# Reading a minibinder's interface with a bacterial monooxygenase

An arginine at the end of a target helix offers a binder several things at once: a positive charge, hydrogen-bonding groups and a long stem to lie against. It belongs to a bacterial antibiotic biosynthesis monooxygenase, paired here with an 89-residue minibinder. All structures and binding outcomes below are computer predictions, not measurements.

Target sequence: MIRRVWHGWTAAAQADAYERLLRERIFPGIRARGLAGLRGLECWRRRTDGGEVEFVTVMAFDGMEAVAEFTGGDPARSVVPEAARALLARFDERSVHYESVIAEE

Starting binder: SKEFLRRIQAMLNQSGKTLIKAGLTKEERIVAADVFFGGYDDPDYLEQAKAKLSEEEQKKAIERFREVMFELAKEYLGEEEARKLFYLN

The predicted pose of the binder on its target:
Amino acid sequence: MIRRVWHGWTAAAQADAYERLLRERIFPGIRARGLAGLRGLECWRRRTDGGEVEFVTVMAFDGMEAVAEFTGGDPARSVVPEAARALLARFDERSVHYESVIAEE
Amino acid sequence: SKEFLRRIQAMLNQSGKTLIKAGLTKEERIVAADVFFGGYDDPDYLEQAKAKLSEEEQKKAIERFREVMFELAKEYLGEEEARKLFYLN
């Protein structure tokens, strides 16, 4: 199992709008694609020392071939919609992939 | 409420499989999902999917997507909420 990790940061004033965009638009759109190798999709947030809000999106894929299907080619390319770019102060241009070696509930 | 959000999440988790079972292609799902959710608009990716469909095919895909998603939403959320999501703006 592959965990794909992406970071984005908003100004504090934009954080709730960005979270709503993820909840109501971006994540639903990804799920509606029916990507066979997509196993999980979650997002975490925290306030940073500098006052920005950091968002971490974690996607679980069966393998890197499934990641490449999501990205449309280069698996490391971050998929950042224009609506998200409008709310983000900065973000990962490239996403990082981890092999999941221990996962317990 | 937390329970309503859990039901929406459960519905969305089934959306891809349900749409595939109903016969929508990959390109049809990409194009139609953009209409209803609007958050997935990578210009190259969406443009490539649109380029593979005629305007009539896109219109039919959107209508079929709405029908399928409405029935799924009815199952998880009830008819009133499903109408709000897919037939009321």

That arginine is target R33, and binder R29, Y40 and Y45 start out gathered around it. Nearby, the binder's first helix runs along target P28, R31, A32 and G34. Each trial makes substitutions in the template, the best design so far, and is judged against it.

## Along the target helix from R25 to R33

What happens with S to D at position 15 and G to V at position 39? In the first helix, binder S15 grazes target R31 and A32, while loop residue G39 skims target R25, I26 and P81. The modelled interaction gets weaker, and no reliable pose emerges. Valine may crowd a loop suited to glycine, though the new aspartate could also be responsible.

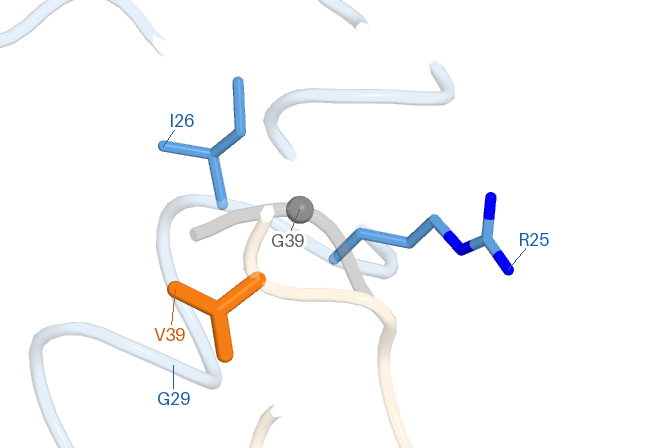
G to V at position 39 is overlaid on the template's pose, with the old residue gray, the new one orange and target R25, I26 and G29 blue. Throughout, dashed lines are the polar contacts of just the one model drawn; some don't hold up in repeat predictions, and the text doesn't count them.

How about R to V at position 29 with F to Y at position 37, both in the second helix? Binder R29 lies against target R33 and hydrogen-bonds to its backbone. Binder F37 covers target R25, P28 and G29, bonding to R25 through its own backbone. The modelled interaction becomes much weaker, with no dependable placement. Valine cannot supply arginine's side-chain hydrogen bond, a plausible cost, but this trial cannot separate the substitutions.

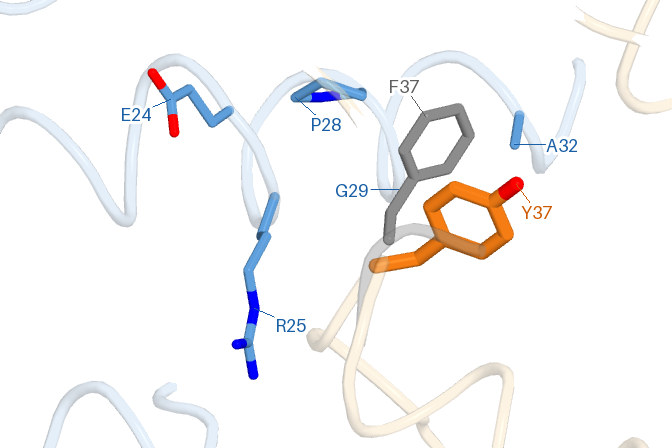
F to Y at position 37 is shown beside target R25, P28 and G29.

Suppose F to Y at position 37, on that same patch, comes with Q to R at position 48, a third-helix site with no lasting target contact? Now the modelled interaction is much stronger, and both substitutions enter the template. Binder Y37 still covers target R25, P28 and G29, and R48 brushes target G72. These contacts hardly explain so large a gain, but they show that tyrosine can fit, which points to losing binder R29 as the previous trial's problem.

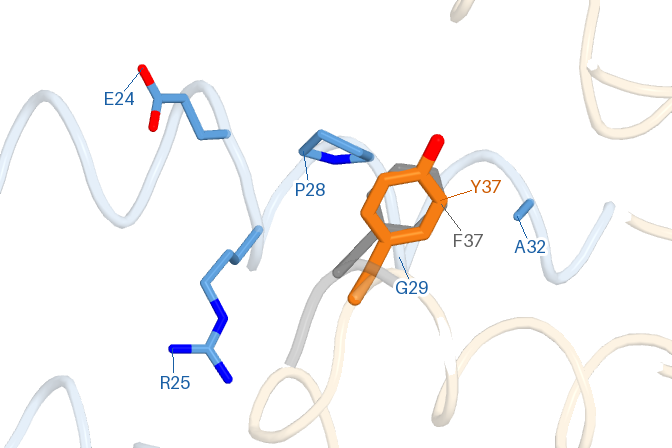
F to Y at position 37 appears among target E24, R25, P28, G29 and A32.

What follows from L to V at position 19 and Y to Q at position 45? Binder L19 rests on target A32, while Y45, in the third helix, hydrogen-bonds to target R33 and leans on it and G72. The modelled interaction weakens sharply, leaving the pose uncertain. Both replacements are smaller, so either may leave a gap.

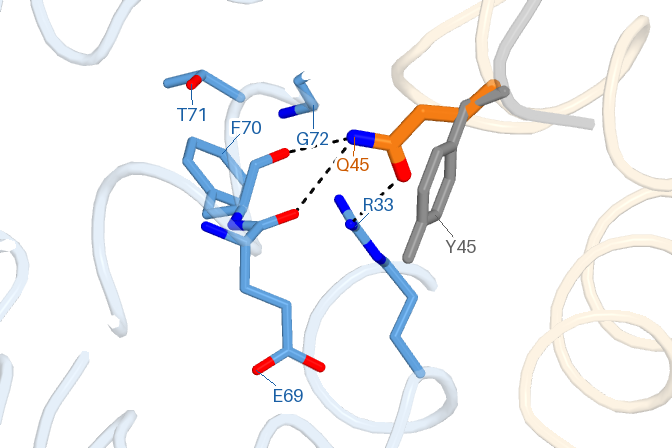
Y to Q at position 45 is drawn with target R33, E69 and G72.

And Q to A at position 9 with I to V at position 30? Binder Q9 only brushes target R31 in this template, as binder I30 does target R33. The result is a much weaker modelled interaction. Alanine makes no lasting contact and valine keeps the light touch, while binder R29 and F36 gain hydrogen bonds to target A32 and R25, respectively. The contacts do not explain the drop.

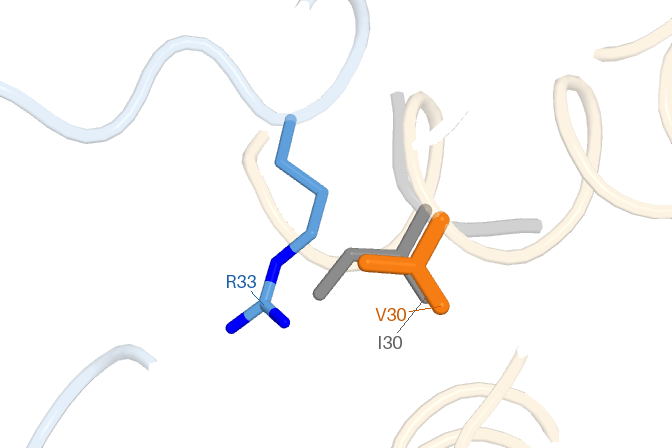
I to V at position 30 is shown next to target R33.

Where do R to N at position 29 and G to I at position 39 lead? Binder R29 holds the backbone of target R33, and G39 sits lightly by target R25, I26 and P81. The modelled interaction gets far weaker, and the binder cannot be placed with confidence. As with valine at these positions, short reach at 29 or added bulk at 39 could be the cause.

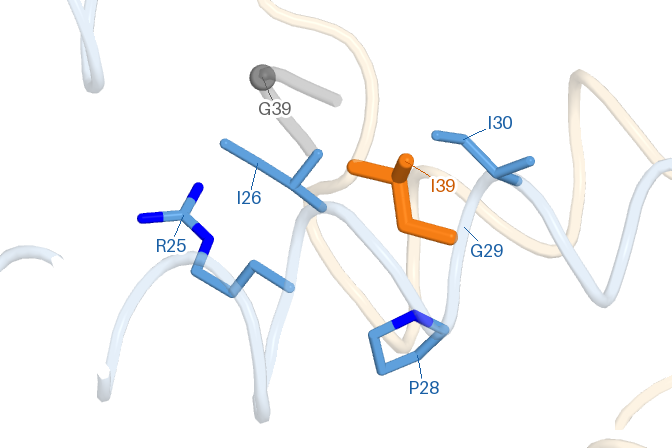
G to I at position 39 is laid onto the template's pose near target R25, I26 and G29.

## Around target R31 and R33

What comes of N to Y at position 13 and Y to R at position 40? Binder N13 hydrogen-bonds to target R31, and loop residue Y40 spreads across target I26, G29, I30 and R33. A much weaker modelled interaction results, without a trustworthy pose. An added positive charge may sit badly among the target's arginines, or the asparagine's bond may be missed.

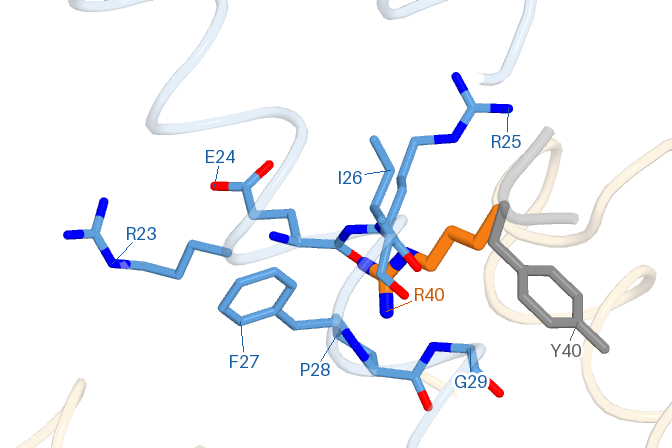
Y to R at position 40 is overlaid on the template's pose beside target R25, I26 and G29.

What if Y to V at position 40 accompanies Y to E at position 45, replacing both tyrosines that lie against target R33? The modelled interaction weakens greatly. Binder V40 touches target R25 and I26, and E45 forms a salt bridge with target R33, but binder K26 loses its bridge to target E69. The new charge pair apparently cannot make up for what is lost around it.

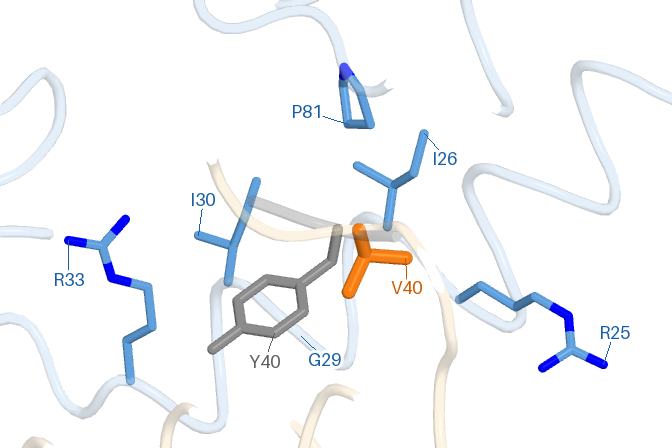
Y to V at position 40 is shown with target R25, I26, I30 and R33.

How does the template respond to S to Q at position 15 and R to I at position 48? The serine just reaches target R31 and A32, and the arginine target G72. Its modelled interaction becomes far weaker. Binder Q15 bonds to the backbone of target P28 and meets A32, but I48 has no steady partner and binder Y40 leaves target I26. Position 48 may matter more than its light contact suggests, or glutamine may shift the fit.

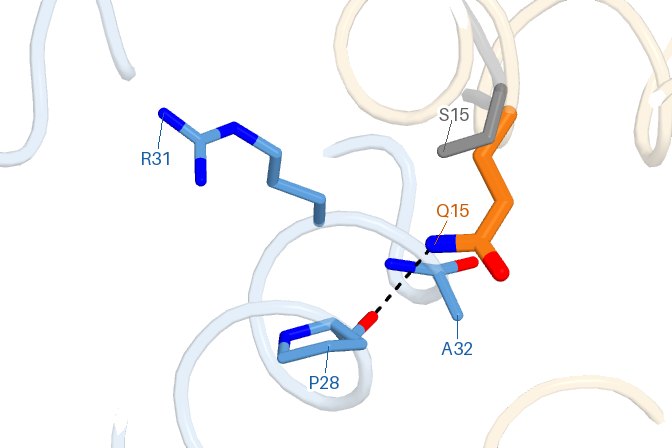
S to Q at position 15 appears beside target P28, R31 and A32.

## The binder's loop and the helices around it

What about D to V at position 41 and D to P at position 42? These loop aspartates form salt bridges with target R33 and R77, respectively. The modelled interaction gets stronger, and the pair joins the template. Binder V41 lies against target R33, and P42 against target T71, V79 and R77. Binder D44 takes over the bridge to R77, while Y45 lets go of target R33. Nonpolar packing and a stiffer loop may be helping, with charge pairing partly preserved.

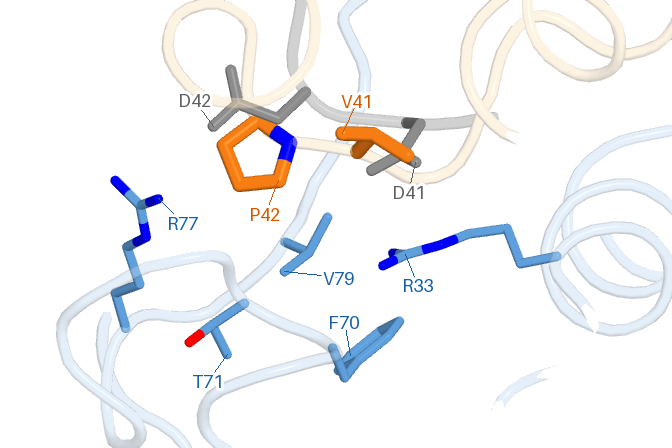
D to V at position 41 and D to P at position 42 are drawn with target R33, T71, R77 and V79.

What do G to Q at position 16 and F to P at position 65 do? Binder G16 makes a backbone-to-backbone hydrogen bond with target R31, and F65 reaches target A32 from the fourth helix. They make the modelled interaction much weaker, with no settled pose. A side chain at 16 may block the close approach of the backbones, and proline may disrupt its helix.

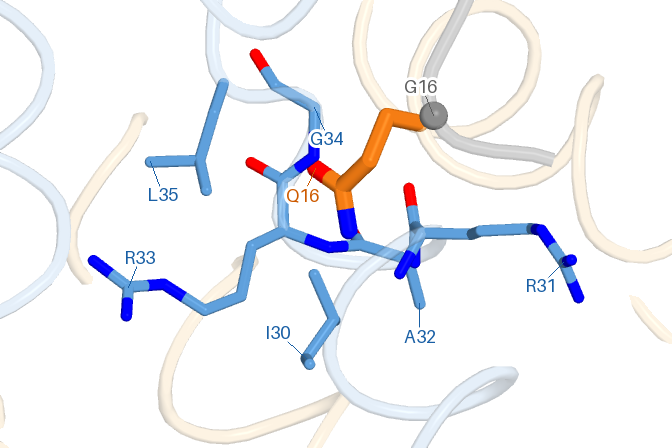
G to Q at position 16 is placed on the template's pose near target R31, A32 and G34.

Which way does F to Y at position 36 go when paired with V to F at position 41? Binder F36 grazes target R25, and V41 rests on target R33. The modelled interaction turns much weaker. Binder Y36 has no persistent contact, while F41 still meets R33. The ring may fit the loop poorly, but these small contact changes leave the cause open.

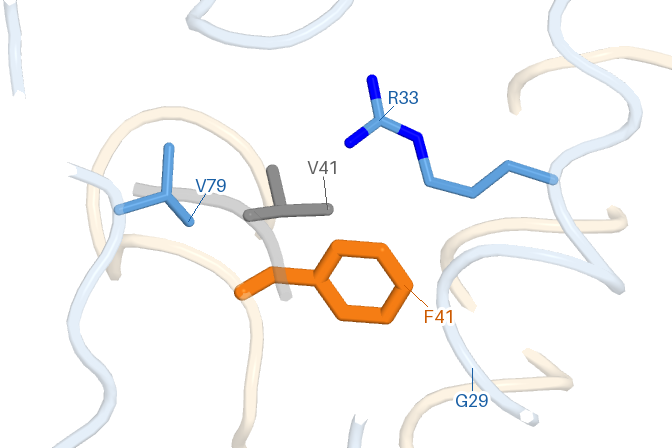
V to F at position 41 is shown with target G29, R33 and V79.

What of F to V at position 36 and Y to I at position 37, where the first ring skims target R25 and the second covers R25, P28 and G29? The modelled interaction weakens by a wide margin. Both new residues keep those neighbours, yet binder G16 loses its bond to target R31 and binder I20 leaves target G34. Swapping rings for branched side chains may alter how the first helix sits.

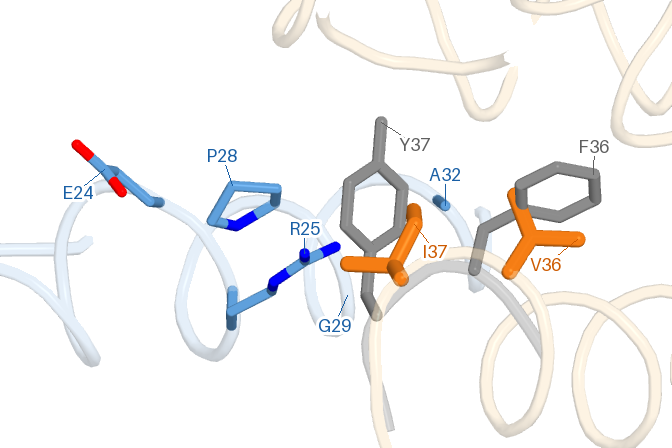
F to V at position 36 and Y to I at position 37 appear with target R25, P28 and G29.

What is the effect of Y to F at position 45 alone? In this template, the tyrosine hydrogen-bonds to target E69 and lies on T71 and G72. The modelled interaction gets weaker. Binder F45 settles against target R33 and G72, without the E69 bond, and binder P42 loses target T71. Only a hydroxyl has been removed, so that group probably anchors the ring and helps position the loop.

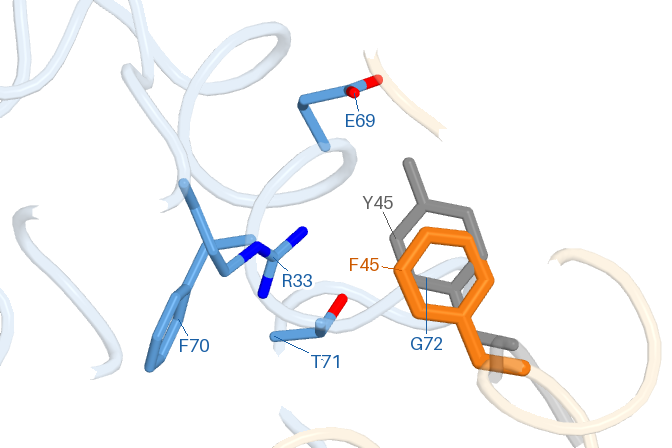
Y to F at position 45 is drawn among target R33, E69, T71 and G72.

## Across the site from target P28 to R77

How do G to S at position 16 and D to Y at position 44 fare? The glycine's backbone bonds to that of target R31, and the aspartate pairs with target R77. The modelled interaction is far weaker, and no convincing arrangement is found. Even serine may be too large at 16, although removing the charge at 44 could also account for this.

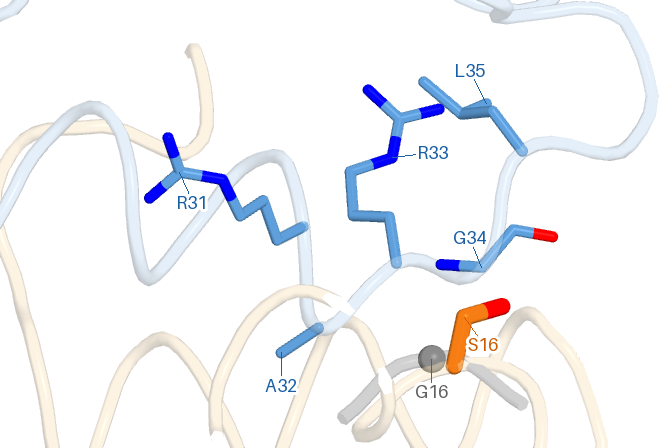
G to S at position 16 is superimposed on the template's pose by target R31, A32 and G34.

What should we expect from L to H at position 12 and L to R at position 85? Binder L12 touches target P28, while L85, in the fifth helix, has no steady target partner. The modelled interaction strengthens, and the template takes both. Binder H12 meets target P28 and R31, and S15 gains a hydrogen bond to the backbone of target A32. Histidine may seat the first helix better, though binder R85, still out of contact, could act indirectly.

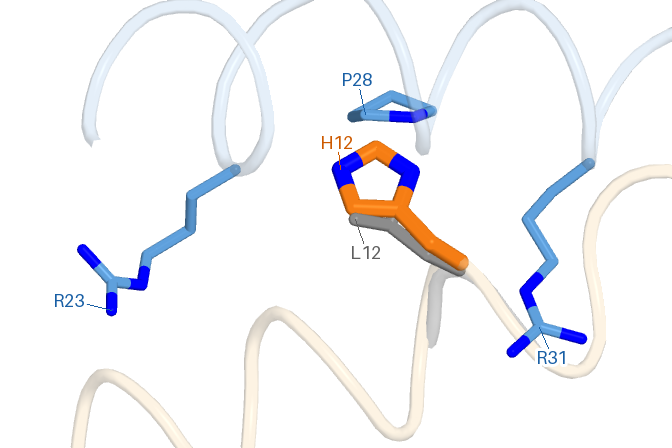
L to H at position 12 is shown near target R23, P28 and R31.

And Y to N at position 37 with Y to H at position 45? The first tyrosine covers target R25, P28 and G29, and the second engages target E69, T71 and G72. Here the modelled interaction gets much weaker. Binder N37 bonds to R25 through its backbone but no longer packs against it, and H45 retains only G72. Smaller side chains probably cover these patches less well.

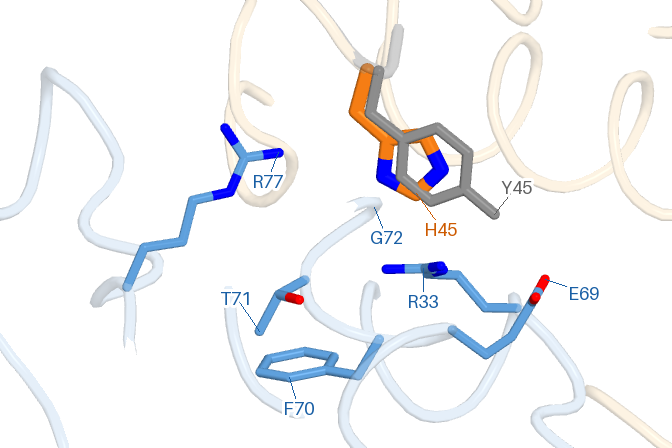
Y to H at position 45 appears with target E69, T71 and G72.

What does Y to N at position 40 do by itself, now that the tyrosine rests only on target I30? The modelled interaction grows stronger, and the substitution is kept. Binder N40 lies against target G29 and R33 and bonds to R33 through its own backbone, while binder I30 also closes onto R33. A compact polar residue seems to let this version of the loop fit the arginine more closely.

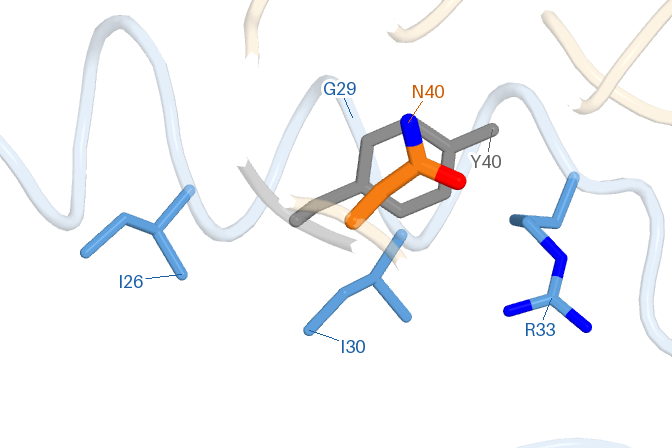
Y to N at position 40 is drawn with target I26, G29, I30 and R33.

## The interface as a whole

That variant is the best of the series, with a confidently predicted interface and a much stronger modelled interaction than the start. It carries H12, Y37, N40, V41, P42, R48 and R85.

Its sequence: SKEFLRRIQAMHNQSGKTLIKAGLTKEERIVAADVFYGGNVPPDYLERAKAKLSEEEQKKAIERFREVMFELAKEYLGEEEARKRFYLN

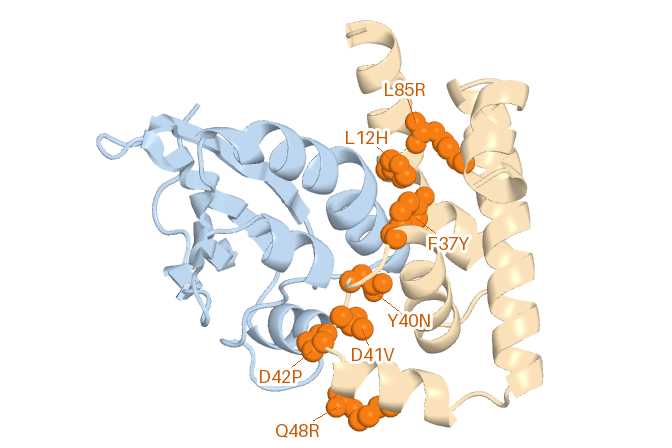
The whole complex shows the target in pale blue and the binder in pale orange, with side chains that differ from the start as orange spheres.

What does this target want from a binder? Along its helix, the predictions favor a close fit: binder G16 against the backbone of target R31, hydrophobic L19 and F65 on target A32, H12 by target P28, and an aromatic ring at position 37 over target R25, P28 and G29. Around target R33, they favor the long reach of binder R29 with compact N40 and V41.

On the neighbouring patch, they favor binder P42 against target T71 and V79, an acidic residue at 44 for target R77, arginine at 48 near target G72, and a tyrosine at 45 whose hydroxyl can reach target E69.

They disfavor side chains at binder glycines 16 and 39, shorter residues at 29, loss of the rings at 36 and 37, and proline at 65. Only the preferences at 40 and 45 rest on single substitutions, so the others remain inferences from pairs.